Target, a bacteriocin immunity protein from Lacticaseibacillus: MDISKKLSEQQQSVSDLIHELYNCLAQADDPKTKDIRESLMRAYQHIGQRDPVVVANKLANYLHFTGYNEKIKFTESELELITQISQIGQHAGLNGSYRAWYGDKSQF

Starting nanobody: QVQLVESGGALVQPGGSLRLSCAASGRTSGISTMRWYRQAPGKEREWVAYIPRGDFPPLYEDSVKGRFTISRDDARNTVYLQMNSLKPEDTAVYYCAAVRIVGGVRYFYWGQGTQVTVSS

Co-folded model of the target and the binder:
Amino acid sequence: MDISKKLSEQQQSVSDLIHELYNCLAQADDPKTKDIRESLMRAYQHIGQRDPVVVANKLANYLHFTGYNEKIKFTESELELITQISQIGQHAGLNGSYRAWYGDKSQF
Amino acid sequence: QVQLVESGGALVQPGGSLRLSCAASGRTSGISTMRWYRQAPGKEREWVAYIPRGDFPPLYEDSVKGRFTISRDDARNTVYLQMNSLKPEDTAVYYCAAVRIVGGVRYFYWGQGTQVTVSS
């Protein structure tokens, strides 16, 4: 099995979801989603240098956290896209927290 | 249903250029991305280039960066692959693909392919 073909296919899958979610949010043009849209574009631009499963995990956590904090009402289509990103990210082997992943301290 | 028809494949010498076209018809509203793949004899199909709708930049497989350019004409529902500096290893059947995303689900549609042969 060619490992590079596998990563390229996963990169394309995550890129599709990122791109479509961005376009849905951009059509609504809600200023509350500006930081989300910028983060989606950065993730898309860097997908070739990243593990796509890890990108999906970090994006899902970010989207859920930021959506809650900014009181964003995602549409049903947007929620379906976020759910698909989250499902891909669940296989990252991370505990699902950005702070827990970076906040590893010696007392733990 | 989406139908895709590729054209432009030919026999060319190394260093030559070709432009492939992929015309989409049918239920083309909602096509999220258009892509090119290729398959050399006895090899697995591999991704070549990817162009999403909107302002997102295209993505390329590393071996074609700087030589191939994907572009689109939305008025004609057509995607192009400009291939420059062709090498024998670019010999393959080139396939166009379209992806629609409906309710978060991806639907893939494929053309029948066009043969590109790079030979001295």

The site is largely helical. It combines the target's acidic D16 and E20 and polar Q12 with the rings of H19 and Y44. Numbering is sequential along each chain, not an antibody scheme, and residues belong to the binder unless identified as the target's.

All structures here are computed, and each mutation's effect is inferred from predictions rather than measured. Each variant is made from, and compared with, the parent sequence, the best design so far.

## Variant 1

Problem: T33 only grazes target D16 and H19, while R106 hydrogen-bonds to target S13 and forms a salt bridge with D16. What does T33->S + R106->F do?

Solution: Predicted affinity rises, and both mutations are kept. S33 hydrogen-bonds to target D16, F106 lies against target S13, D16 and L17, and S32 gains contacts with target H19 and E20. The new bonds and packing together may outweigh the lost salt bridge.

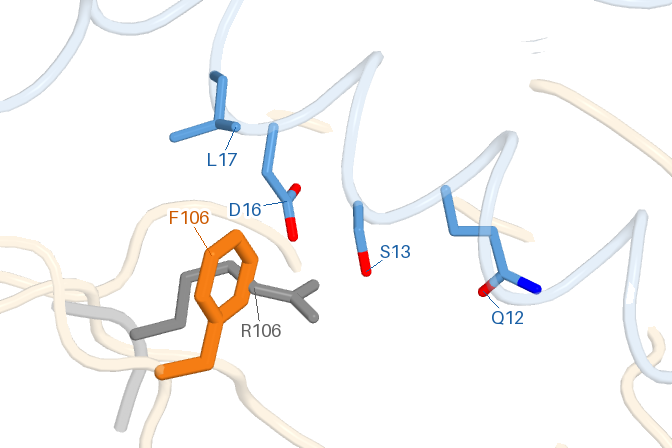
R106->F beside target Q12, S13, D16 and L17, with the old side chain gray, the new one orange and the target's residues blue. Here and below, any dashes link polar atoms that lie close in one sampled model; a bond that most other predictions lack is treated as absent in the text.

## Variant 2

Problem: R35 hydrogen-bonds to target Q12 and pairs with D16's charge, and F106 covers target S13, D16 and L17. How does R35->Q + F106->I fare?

Solution: It scores far below the parent sequence. No reliable complex is predicted, perhaps because both a positive charge and a broad ring disappear from beside target D16.

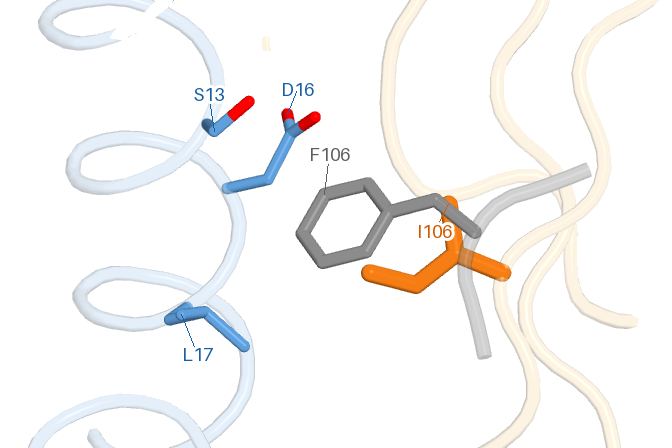
F106->I overlaid on the earlier pose, with target S13, D16 and L17.

## Variant 3

Problem: In CDR3, G103 brushes target E80 and F108 has no consistent contact. What follows from G103->S + F108->Y?

Solution: Computed binding goes up, making this the parent sequence. S103 and Y108 merely skim target E80 and S13, respectively, and R53 loses a backbone hydrogen bond to target H19. The contacts do not explain the gain.

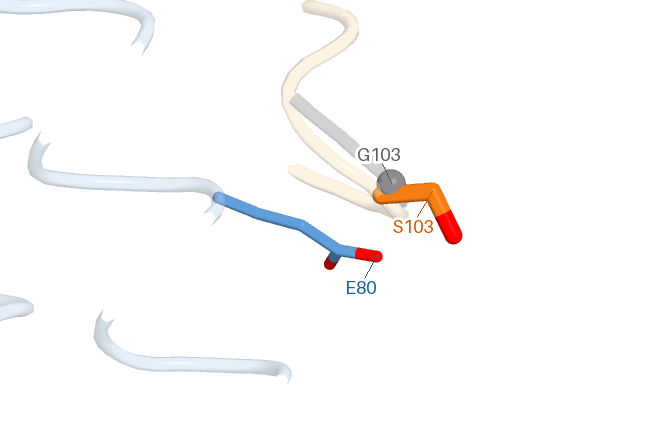
G103->S near target E80.

## Variant 4

Problem: S33 hydrogen-bonds to target D16, and F106 rests on target S13, D16 and L17. What happens with S33->T + F106->Y?

Solution: Predicted affinity falls sharply. T33 loses the hydrogen bond, and S32 loses some contact with target H19 and E20. Y106 bonds to target D16 but leaves S13 and L17. The added methyl may disturb CDR1, or the hydroxyl may reposition the ring.

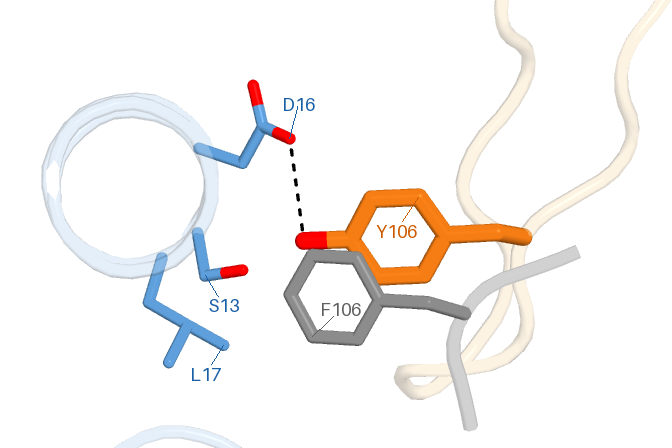
F106->Y with target S13, D16 and L17.

## Variant 5

Problem: R53 forms a salt bridge with target E20, while G104 grazes target E80 and Q84. How does R53->T + G104->Q compare?

Solution: Computed binding goes down steeply. T53 hydrogen-bonds to target H19, and Q104 meets target E80, T83 and Q84. These additions may not repay the salt bridge, though losing glycine's flexibility could also matter.

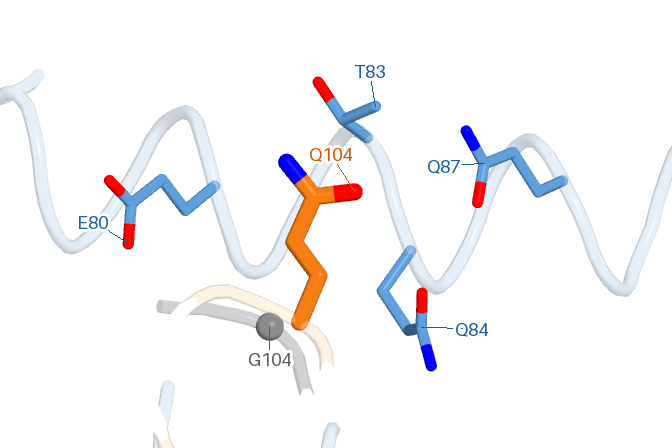
G104->Q with target E80, T83, Q84 and Q87.

## Variant 6

Problem: In the parent sequence, CDR2's L59 leans on target I47. What does L59->Q change?

Solution: The variant scores above the parent sequence and replaces it. Q59 hydrogen-bonds to target Q11 and S15, and both it and P52 pack against target Y44. The amide probably satisfies polar groups that leucine cannot.

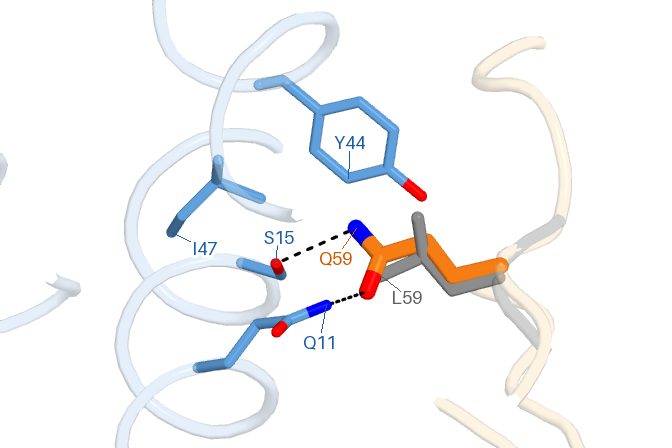
L59->Q with target Q11, S15, Y44 and I47.

## Variant 7

Problem: V102 in CDR3 makes no lasting target contact. Does V102->S matter?

Solution: Predicted affinity is essentially unchanged, and V102 stays. Serine finds no partner either, suggesting that this side chain contributes little to the interface.

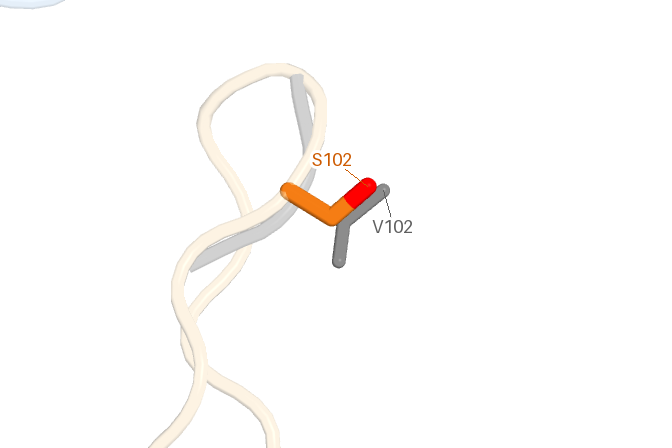
V102->S, with no target residue close enough to draw.

## Variant 8

Problem: The hydroxyl of S33 bonds to target D16. What is the effect of S33->N?

Solution: Computed binding goes down a long way. N33 still bonds to target D16, but Y50 stops packing there, and S32 loses the same contacts as with T33. Side chains larger than serine may crowd this spot.

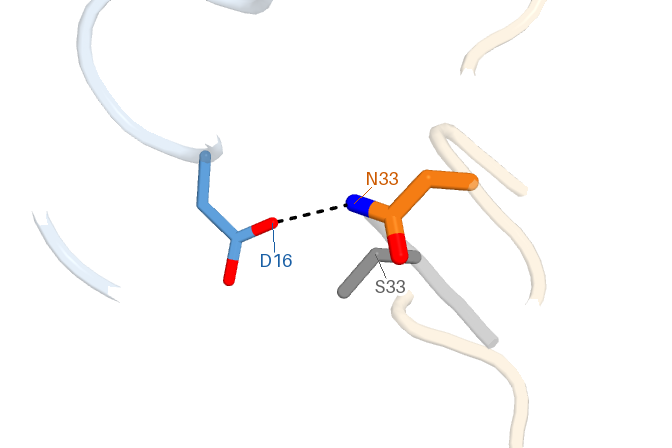
S33->N beside target D16.

## Variant 9

Problem: F56 nestles among target H19, Y22, M41 and Y44, while Q59 bonds to target Q11 and S15. What comes of F56->Y + Q59->W?

Solution: The pair scores far below the parent sequence. Y56 adds a hydrogen bond to target N23, and W59 spreads over target Y44, Q45 and I47 to Q49. The wider contact may not replace the glutamine's hydrogen bonds, or Y50's lost packing against target D16.

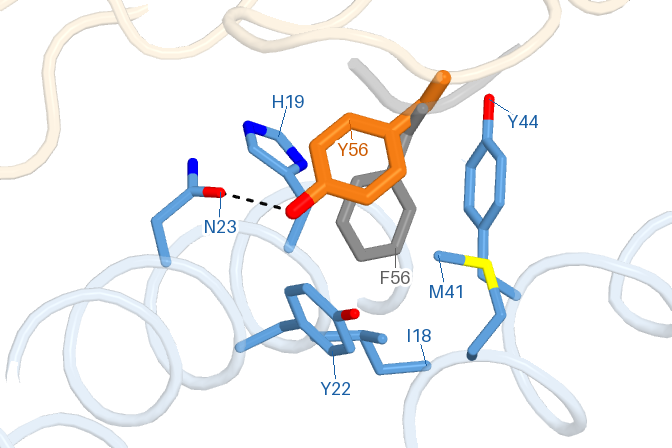
F56->Y among target I18, H19, Y22, N23, M41 and Y44.

## Variant 10

Problem: Q59 engages target Q11, S15 and Y44, whereas CDR3's R100 has no regular target partner. How does Q59->L + R100->D fare?

Solution: Predicted affinity falls greatly. L59 returns to target I47 without the hydrogen bonds, and D100 stays unengaged. Undoing the earlier gain probably contributes, as might adding negative charge near an acidic site.

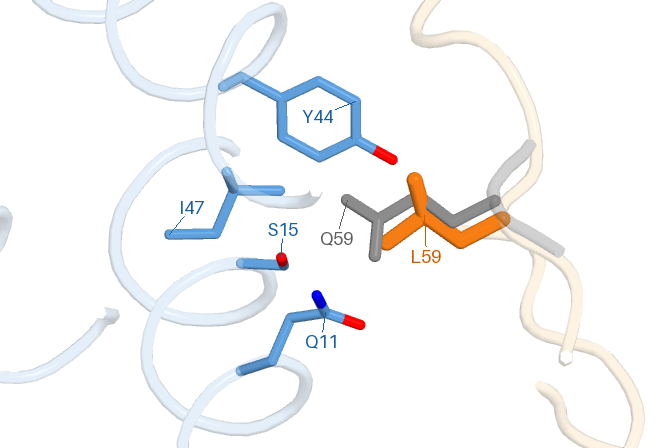
Q59->L with target Q11, S15, Y44 and I47.

## Variant 11

Problem: In CDR2, R53 pairs with target E20, and F56 contacts target H19, Y22, M41 and Y44. What about R53->Y + F56->Y?

Solution: This variant scores far below the parent sequence. Its placement is too uncertain to read contacts from. Losing the salt bridge is a plausible cause, but neither mutation is tested alone.

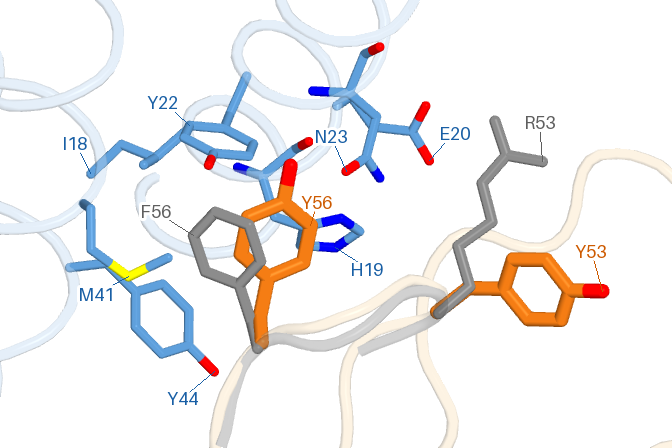
R53->Y + F56->Y overlaid on the earlier pose, with target I18, H19, E20, Y22, N23, M41 and Y44.

## Variant 12

Problem: S103 skims target E80, and F106 lies across target S13, D16 and L17. What does S103->N + F106->W do?

Solution: Computed binding holds about level, so the parent sequence stays. N103 has no stable contact, while W106 keeps the packing and bonds to target Q84. I101 slips off target D16, possibly offsetting that bond. A larger ring appears tolerable.

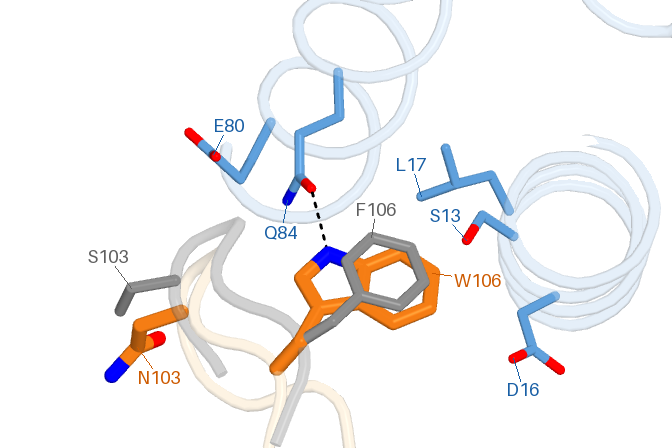
S103->N + F106->W with target S13, D16, L17, E80 and Q84.

## Variant 13

Problem: R35 holds target Q12 and D16, and Q59 bonds to target Q11 and S15. Where does R35->Q + Q59->W lead?

Solution: Predicted affinity falls steeply, and no dependable binding arrangement emerges. Both mutations appeared in earlier low-scoring pairs. Losing the salt bridge, the amide's bonds or both could be responsible.

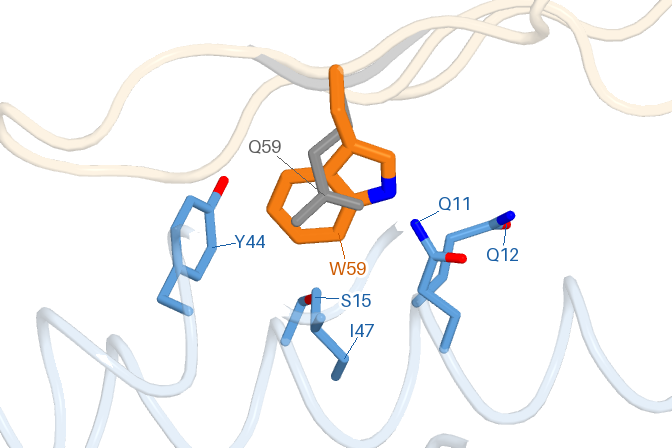
Q59->W overlaid on the earlier pose, with target Q11, Q12, S15, Y44 and I47.

## Variant 14

Problem: CDR1's S32 hydrogen-bonds to target H19 and E20, and F106 covers target S13, D16 and L17. How does S32->R + F106->A compare?

Solution: It scores far below the parent sequence, with no trustworthy placement. Arginine may be too bulky for serine's spot, and alanine is probably too small to replace the ring.

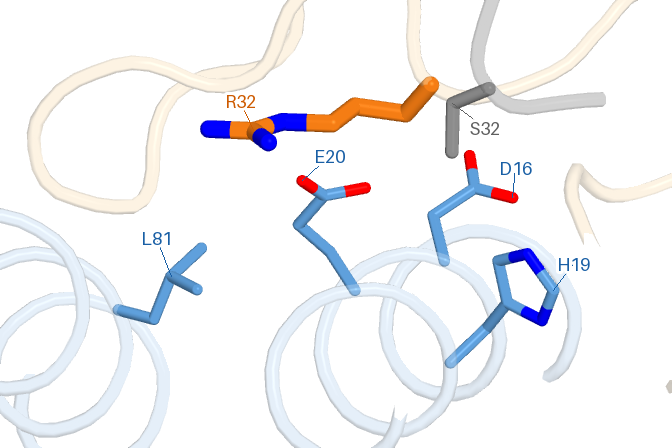
S32->R with target D16, H19, E20 and L81.

## Variant 15

Problem: CDR2's Y50 sits against target Q12, S15, D16 and Y44, hydrogen-bonding to D16's side chain and backbone. What happens with Y50->W?

Solution: Computed binding goes down sharply, and the complex becomes uncertain. Tryptophan is larger and lacks the hydroxyl, so it likely cannot reproduce this central fit.

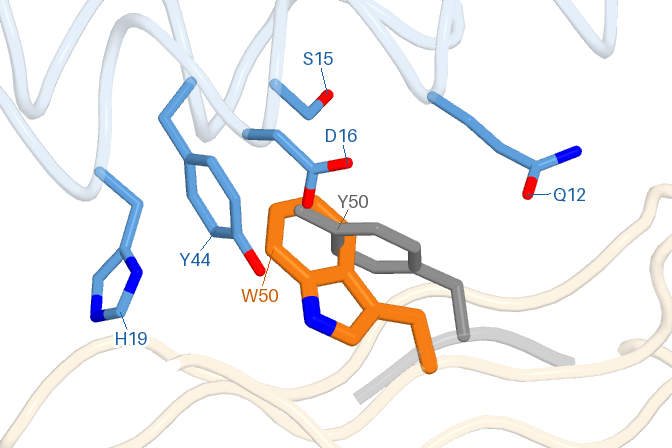
Y50->W with target Q12, S15, D16, H19 and Y44.

## Variant 16

Problem: R53 pairs with target E20, and Q59 bonds to target Q11 and S15. What results from R53->D + Q59->L?

Solution: There is a large fall in predicted affinity. D53 makes a backbone hydrogen bond to target H19, and L59 rests on target Y44 and I47. The lost polar interactions probably matter, and aspartate may repel target E20.

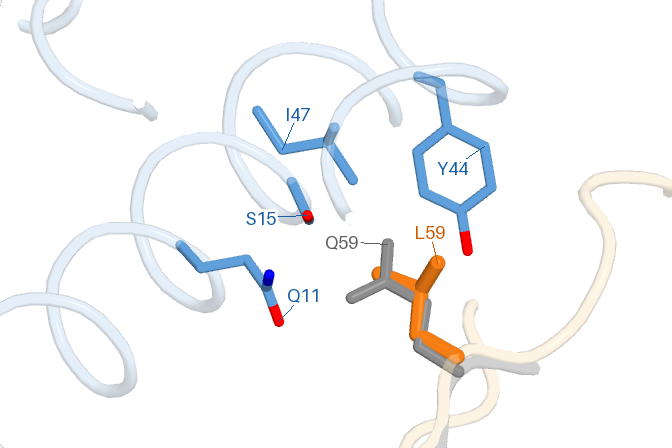
Q59->L beside target Q11, S15, Y44 and I47.

## What the predictions favor

The best design is variant 6, which carries T33->S + L59->Q + G103->S + R106->F + F108->Y. It scores far above the start, with a confidently predicted interface.

Its sequence: QVQLVESGGALVQPGGSLRLSCAASGRTSGISSMRWYRQAPGKEREWVAYIPRGDFPPQYEDSVKGRFTISRDDARNTVYLQMNSLKPEDTAVYYCAAVRIVSGVFYYYWGQGTQVTVSS

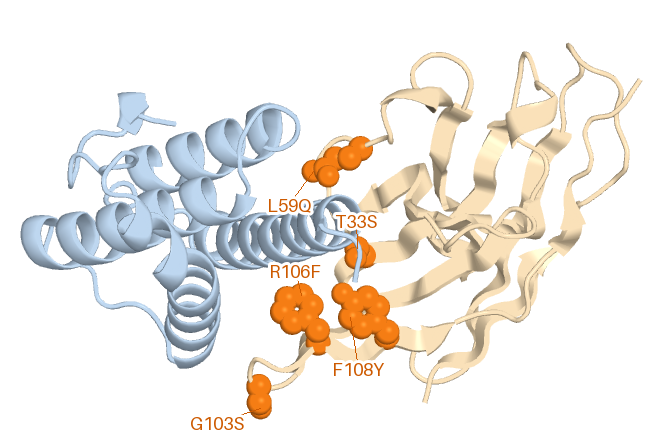
The whole final complex, with the target pale blue, the binder pale orange and side chains that differ from the start as orange spheres.

The predictions favor surrounding target D16 with a positive R35, a small hydrogen-bonding S33 and the ring and hydroxyl of Y50. They also favor S32 and a positive R53 beside target E20, and a polar Q59 reaching target Q11 and S15. F56 supplies aromatic packing among target H19, Y22, M41 and Y44, while phenylalanine or tryptophan at binder position 106 reaches target L17.

Single mutations support the choices at binder positions 33, 50 and 59, and suggest some freedom at 102. The other preferences rest on paired mutations and are less certain. The predictions argue against enlarging S33 or Y50, removing the arginines that face the target's acids, or trading Q59's hydrogen bonds for hydrophobic bulk.